# Editing a minibinder against a WYL domain-containing protein

An arginine stood on an exposed strand at the heart of this site, with hydrophobic side chains and short helices around it. The target was a WYL domain-containing protein from Ectothiorhodospiraceae, and the binder was a 63-residue miniprotein. All structures and binding changes described here were computed, not measured.

Target sequence: MLHRACVQRRAIPIEYVSKRRTAAIWFSPHTLVRDVARIHFRGYGSWSDNQPGYYVDLVPSRIYRVLGNSDHSRYVGPDADKEWNERVTLTFQLNPKLPENIRKTLCLEHEENRNRTVFDTLVIPDVRRALRRYVERSLQYRFFSGSLYHIWIPDNPPDP

Starting binder: MTIEEIVELVLEQADEITKNANGLEMTVIEFHPDYGNYSISYLDPKTKFKRDRFTLDIKGLLS

Folding the sequences together gives this model.
């Protein structure tokens, strides 16, 4: 299974269901990420011996089947995962259209000093670039009293 | 201790962190078998604007 392959640093041959088709992949998991909605593994995917692979995020529930035994010699680790190894600082602005009572609530949750400072910016340093979209997604919306509000607006939208 | 038991222990620790720190948005688990340890990192945007991580030494468990 993926957890074992991740701990043992072994590549595992799987059939994976994507939006388009089911594909056979030699997958080398290196990190488990759990967010609010689900888990995924980040790792190296190899679809063909004749083409270079690349790093992907795979959702375990989309594995159709395991095709064989894991293989240490095929394992490709995280050292070459550029987006995993690159760190970025994410910055967000508080949505200026938020009602004042919601802004006050957010300020009280995030006040770290006694000083009265308007809380309208959130800075999260040292985020792995590969995690950027998940962090942005997790901060974007929040329920207050059954209504969904757009809370944090990223300063630098995701690159293409 | 087997690899399976180690994985269950790490997942239980991640579950306890999430349960004890209500409102965590993300937990990241990295295994370092060459050093016999793992790390659990988390994002908590509600109580702190920063994320912290925990590094647990499991070297004695990988015998």
């Amino acid at each position: 299974m993926l957890h074992r392959a991740c701990v043992q640093r072994r590549a595992i041959p799987i059939e994976y269901v994507s939006k388009r088709r089911t594909a056979a992949i030699w997958f080398s998991p290196h990190t488990l990420v759990r967010d609010v909605a689900r888990i995924h593994f980040r790792g190296y995917g190899s679809w063909s011996d004749n083409q270079p692979g690349y790093y992907v995020d795979l959702v375990p529930s989309r594995i159709y089947r395991v095709l064989g035994n894991s293989d240490h010699s095929r394992y490709v680790g995280p050292d070459a995962d550029k987006e995993w190894n690159e760190r970025v600082t994410l910055t967000f602005q508080l949505n200026p259209k938020l009602p004042e009572n919601i802004r006050k609530t957010l300020c009280l949750e995030h006040e770290e000093n006694r000083n009265r400072t308007v809380f309208d910016t959130l800075v999260i340093p040292d985020v792995r670039r590969a995690l950027r979209r998940y962090v942005e997604r997790s901060l974007q919306y929040r329920f207050f009293s059954g209504s969904l509000y757009h809370i944090w607006i990223p300063d630098n939208p995701p690159d293409p | 201790m087997t690899i399976e038991e180690i994985v269950e222990l790490v997942l239980e620790q991640a579950d306890e962190i999430t349960k004890n720190a209500n409102g965590l948005e993300m937990t990241v688990i990295e295994f370092h078998p060459d050093y016999g340890n793992y790390s659990i990192s988390y994002l908590d945007p509600k109580t702190k604007f920063k994320r912290d991580r925990f590094t647990l030494d499991i070297k004695g468990l990988l015998s």

In the starting model, the binder's first strand paired with the target's Leu32 to Val36 stretch, and binder Asp15 formed a salt bridge with that arginine, Arg34. The binder's first helix lay against the target's N-terminal helix. Each design was made from the running best and compared with it.

## Design 1: M26S and F49L

M26S and F49L together greatly reduced predicted binding, and no reliable pose emerged. Met26, on the binder's first strand, had rested against target Val33, Leu131 and Tyr134, whereas Phe49, on the third, only grazed target Ile124. A small, polar serine would fill that hydrophobic patch poorly, although neither edit was tested alone.

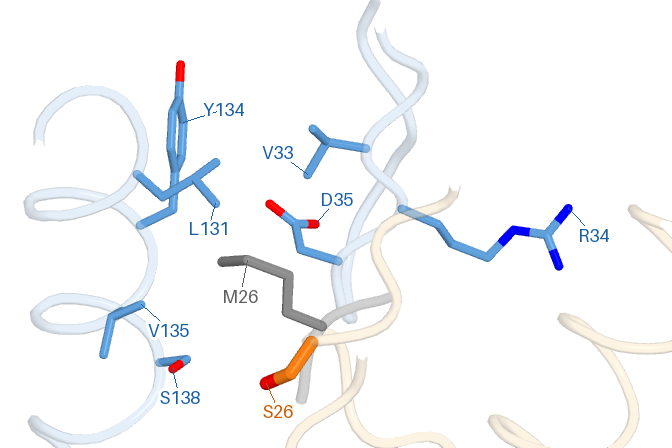
M26S laid onto the earlier pose near target Val33, Leu131 and Tyr134, with the old side chain gray, the new one orange and target residues blue. The close-ups each come from a single predicted structure, whose polar contacts are dashed; the text follows the consensus of the predictions, so the two can differ.

## Design 2: L24F

With L24F, predicted binding was essentially unchanged. Leu24, on the binder's first strand, had no consistent partner, and the larger ring merely brushed target Val36. The starting design remained the running best.

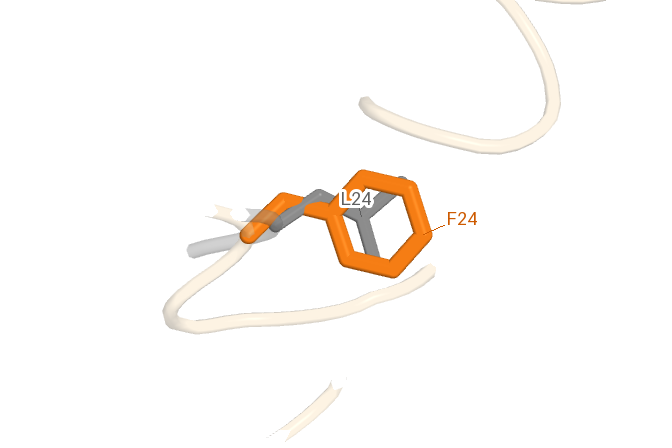
L24F, with no target residue near enough to draw.

## Design 3: L9I

L9I made the design more likely to bind, by the model, and was carried forward. Neither side chain at this first-helix position held a contact with the target. Elsewhere, binder Asp34 gained a salt bridge to target Arg9 and binder Leu62 met target Gln8, so the effect was presumably indirect.

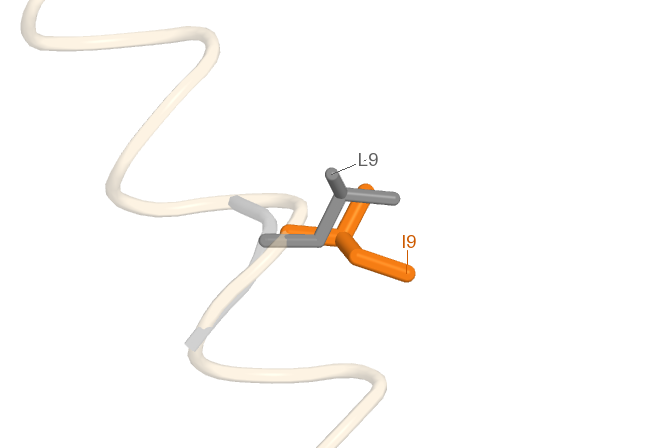
L9I, with no target residue within drawing range.

## Design 4: K46R and T47N

The pair K46R and T47N improved predicted binding, and both were kept. In a binder loop, Lys46 had leaned on target His110, while its arginine replacement barely reached target Glu112. Thr47, beginning the third strand, had no steady partner, but Asn47 hydrogen-bonded to His110 and packed against target Leu122. The amide offered a plausible explanation, though its effect was not isolated.

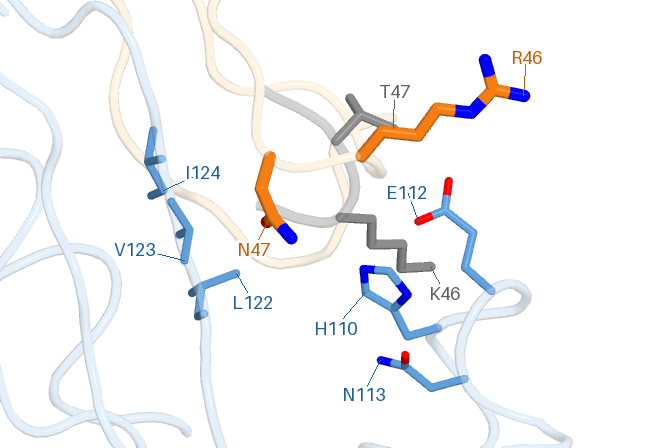
K46R and T47N beside target His110, Glu112 and Leu122.

## Design 5: L43E

Predicted binding fell sharply with L43E, leaving no trustworthy pose. Leu43, on the binder's second strand, had packed against target Ile124. Burying a carboxylate among hydrophobic side chains strips it of water, which probably accounted for the loss.

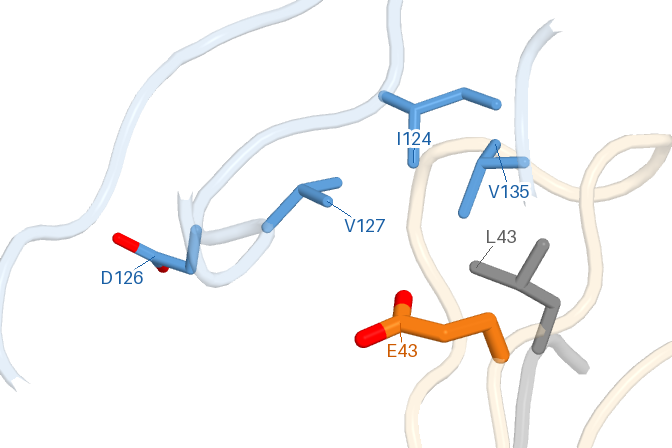
L43E near target Ile124, Asp126, Val127 and Val135.

## Design 6: N47D

N47D left the binder less likely to bind, by the model, and asparagine stayed. Aspartate still touched target Leu122 but lost the hydrogen bond to target His110. The two side chains are nearly the same shape, which suggested that this spot preferred a neutral amide able to donate a hydrogen bond.

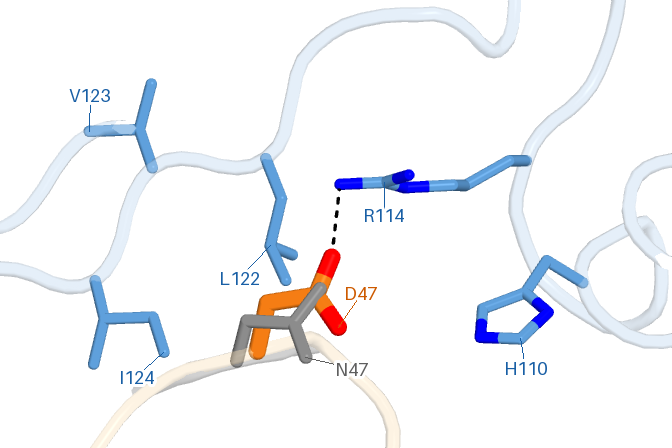
N47D near target His110, Arg114 and Leu122.

## Design 7: I3M and L11A

Combining I3M with L11A reduced predicted binding by a large margin. Both lay on the binder's first helix. Met3 kept the isoleucine's contacts with target Arg4, Val7 and Gln8. Leu11 had covered target Leu32, Arg34 and Ile39, but alanine scarcely reached even Arg34. That lost packing was the likelier cause, though the edits came together.

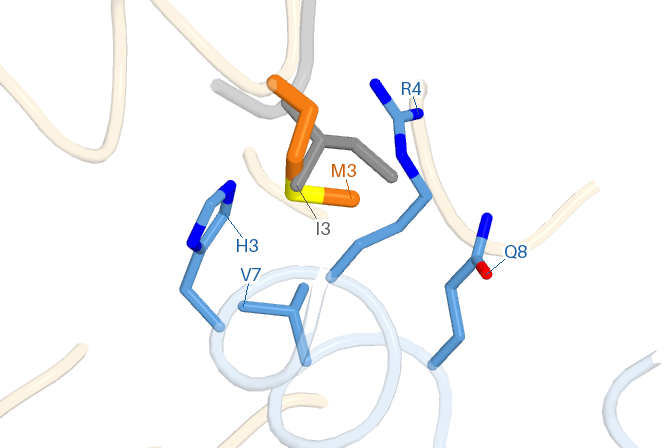
I3M against target His3, Arg4, Val7 and Gln8.

## Design 8: E25R, L43F and L61I

E25R, L43F and L61I jointly reduced predicted binding. On the binder's first strand, position 25 traded packing on target Val36 for a backbone hydrogen bond with it. Phe43 kept target Ile124 and added Val135 and Leu139, while binder loop residue 61 lost its backbone hydrogen bond to target Gln8. Binder Leu11 also slipped off target Leu32 and Ile39. The contacts did not single out a cause.

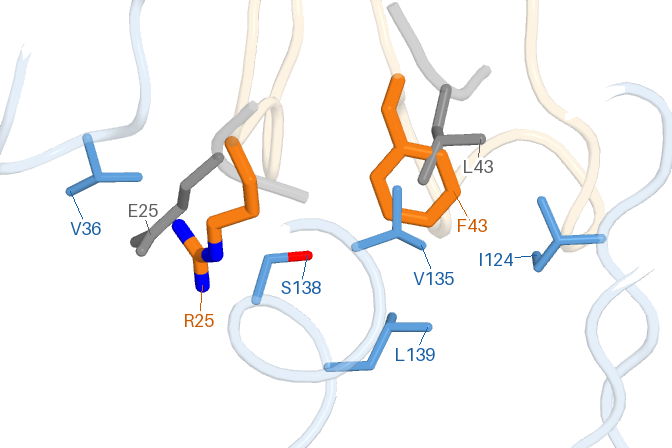
L43F and E25R near target Val36, Ile124, Val135 and Leu139.

## Design 9: L24F, R46K and L61S

Predicted binding improved with L24F, R46K and L61S, and all three entered the running best. Leu24 had by now settled on target Leu139; phenylalanine instead spread across target Val36, Ser138, Tyr141, Phe143 and Leu148. The restored Lys46 skimmed target His110, Glu111 and Glu112, and Ser61 gave up the bond to target Gln8. The broad aromatic packing may have helped, but L24F alone had been neutral earlier, so any benefit seemed to depend on its setting.

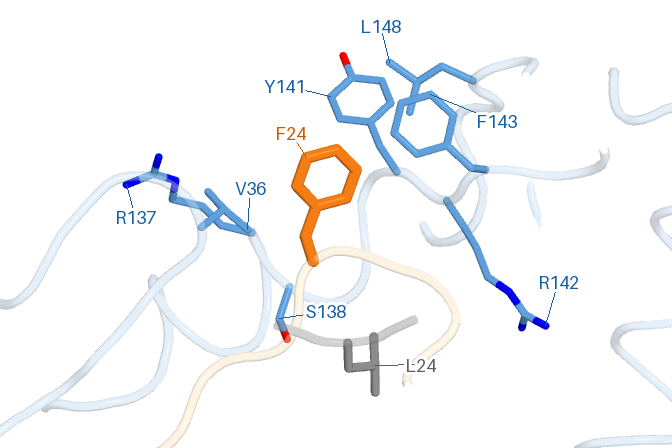
L24F near target Val36, Ser138, Tyr141 and Phe143, with the old binder laid onto the new pose.

## Design 10: E4Y and K46Y

With E4Y and K46Y, the design was far less likely to bind, by the model. Tyr4, on the binder's first helix, lost the glutamate's salt bridge to target Arg4 and found no replacement. Tyr46 only brushed target Glu109 and Asn113, and binder Phe24 left target Tyr141 and Phe143. Both edits removed a charge near oppositely charged target residues, and either could have contributed.

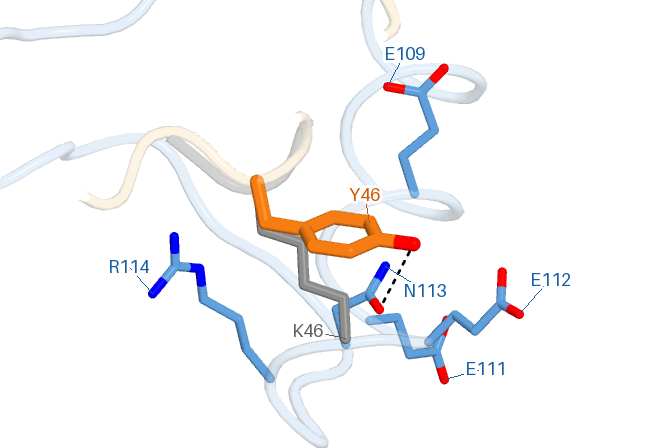
K46Y beside target Glu109, Glu111, Glu112 and Asn113.

## Design 11: F31P

F31P brought a steep drop in predicted binding, with no dependable pose. Phe31, on the binder's first strand, had packed against target Cys6 and Val7 and made a backbone hydrogen bond to target Arg9. Proline lacks both the aromatic ring and a backbone NH, so it probably spoiled the packing and the strand's geometry together.

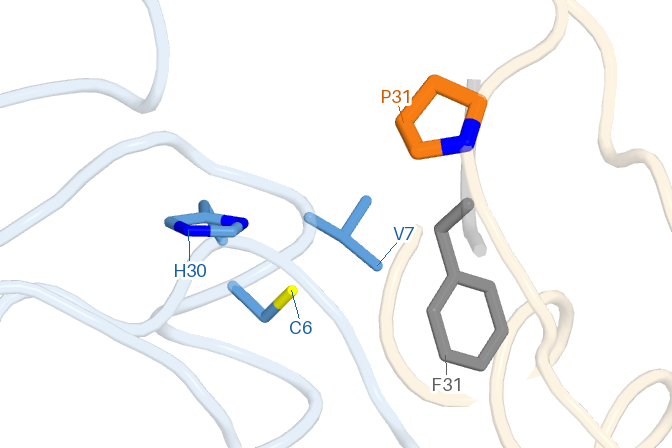
F31P near target Cys6, Val7 and His30.

## Design 12: E4Q

The single edit E4Q reduced predicted binding. Glutamine kept the glutamate's size but lost its salt bridge to target Arg4, suggesting that the charge was useful in this pose.

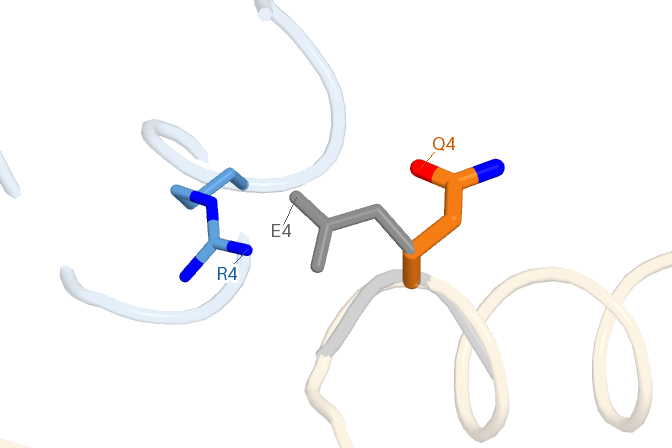
E4Q beside target Arg4.

## Design 13: L11F

L11F left predicted binding about level and was not kept. Leu11 now only grazed target His3, Leu32 and Arg34. Phenylalanine packed against all three and target Ile39, and added a backbone hydrogen bond to Arg34. There was evidently room for a ring, but the extra contacts brought no clear gain.

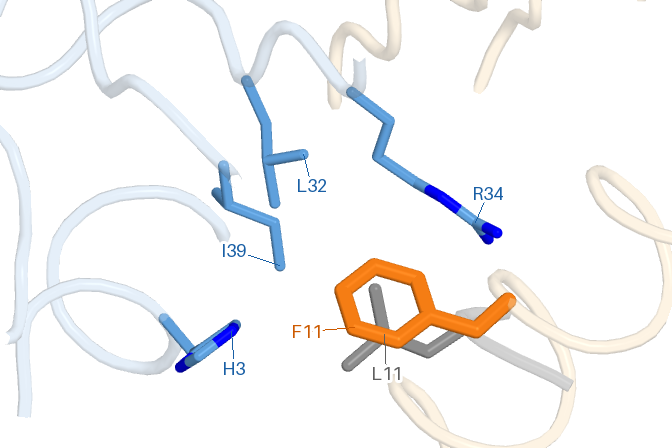
L11F among target His3, Leu32, Arg34 and Ile39.

## Design 14: G36L

G36L made the design much more likely to bind, by the model, and it became the running best. Neither residue at this position on the binder's second strand held a target contact, but the pose shifted. Binder Ile3 and Glu4 moved onto target His3, Glu4 lost its salt bridge to target Arg4, and binder Asn22 hydrogen-bonded to target Arg142. Replacing a flexible glycine may have steadied the binder's sheet, though the contacts could not establish that.

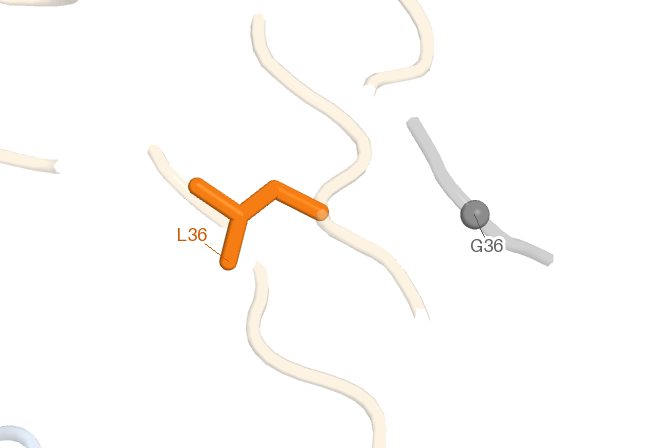
G36L, with the old binder laid onto the new pose and no target residue near enough to draw.

## Design 15: E4Y

On its own, E4Y left predicted binding roughly unchanged, and glutamate was retained. Both side chains packed against target His3. With the salt bridge already gone in this pose, there was apparently little to lose by removing the charge.

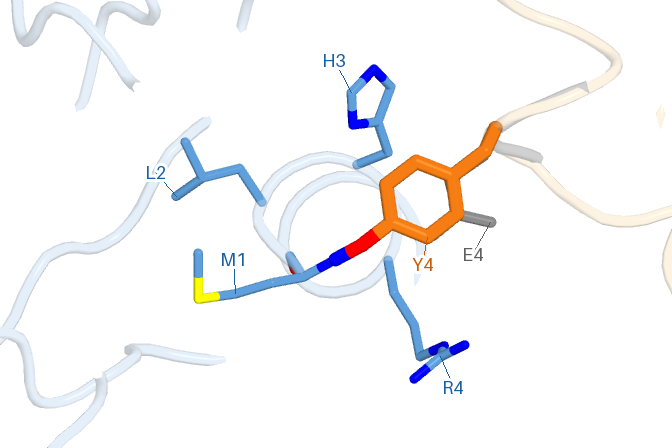
E4Y beside target Met1, Leu2, His3 and Arg4.

## Design 16: L11E, I29Y and F31N

L11E, I29Y and F31N together greatly reduced predicted binding. Binder Glu11 exchanged a backbone hydrogen bond to target Arg34 for a salt bridge, and Tyr29 preserved the isoleucine's strand pairing and packing with target Leu32. Asn31 kept target Cys6 and Val7 but lost His3, Thr31, Leu32 and the backbone bond to His30. Losing the ring seemed a likely cause, although no edit was isolated.

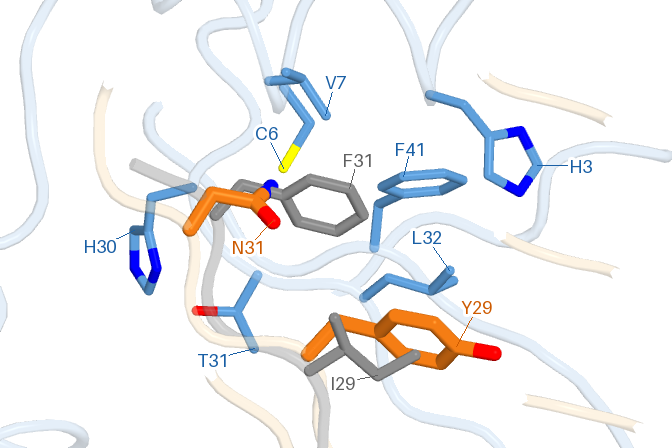
F31N and I29Y near target His3, Cys6, Val7, His30 and Leu32.

## What this target wants from a binder

The best overall was design 14, carrying L9I, L24F, G36L, T47N and L61S. Its predicted binding was greatly improved over the start, and its modelled interface was confident.

Final binder: MTIEEIVEIVLEQADEITKNANGFEMTVIEFHPDYLNYSISYLDPKNKFKRDRFTLDIKGSLS

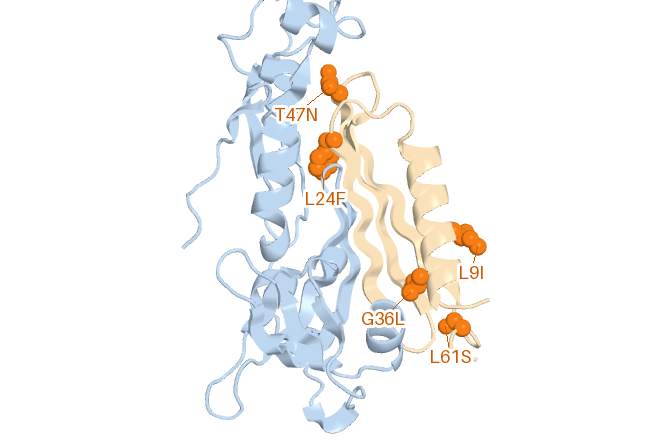
The final complex, with the target pale blue, the binder pale orange and side chains that differ from the start as orange spheres.

The predictions favored a binder strand paired with the target through Thr27, Ile29 and Phe31, flanked by hydrophobic side chains. Binder Phe31 sat by target Cys6 and Val7, Met26 by target Val33 and Tyr134, and Phe24 and Leu43 by target Leu139. Binder position 11 accepted leucine or phenylalanine beside target Arg34.

Among polar residues, the model preferred asparagine to aspartate at binder position 47, while the value of Glu4's charge appeared to depend on the pose. The salt bridges from binder Asp15 to target Arg34 and binder Glu30 to target Arg128 featured in the final model but were never tested by an edit. Binder Ile9 and Leu36 were favored despite lacking steady target contacts.

The predictions argued against a charge at binder position 43 and proline at 31. More tentatively, since these came in combinations, they disfavored small or polar replacements at 11, 26 and 31, and tyrosine at 46.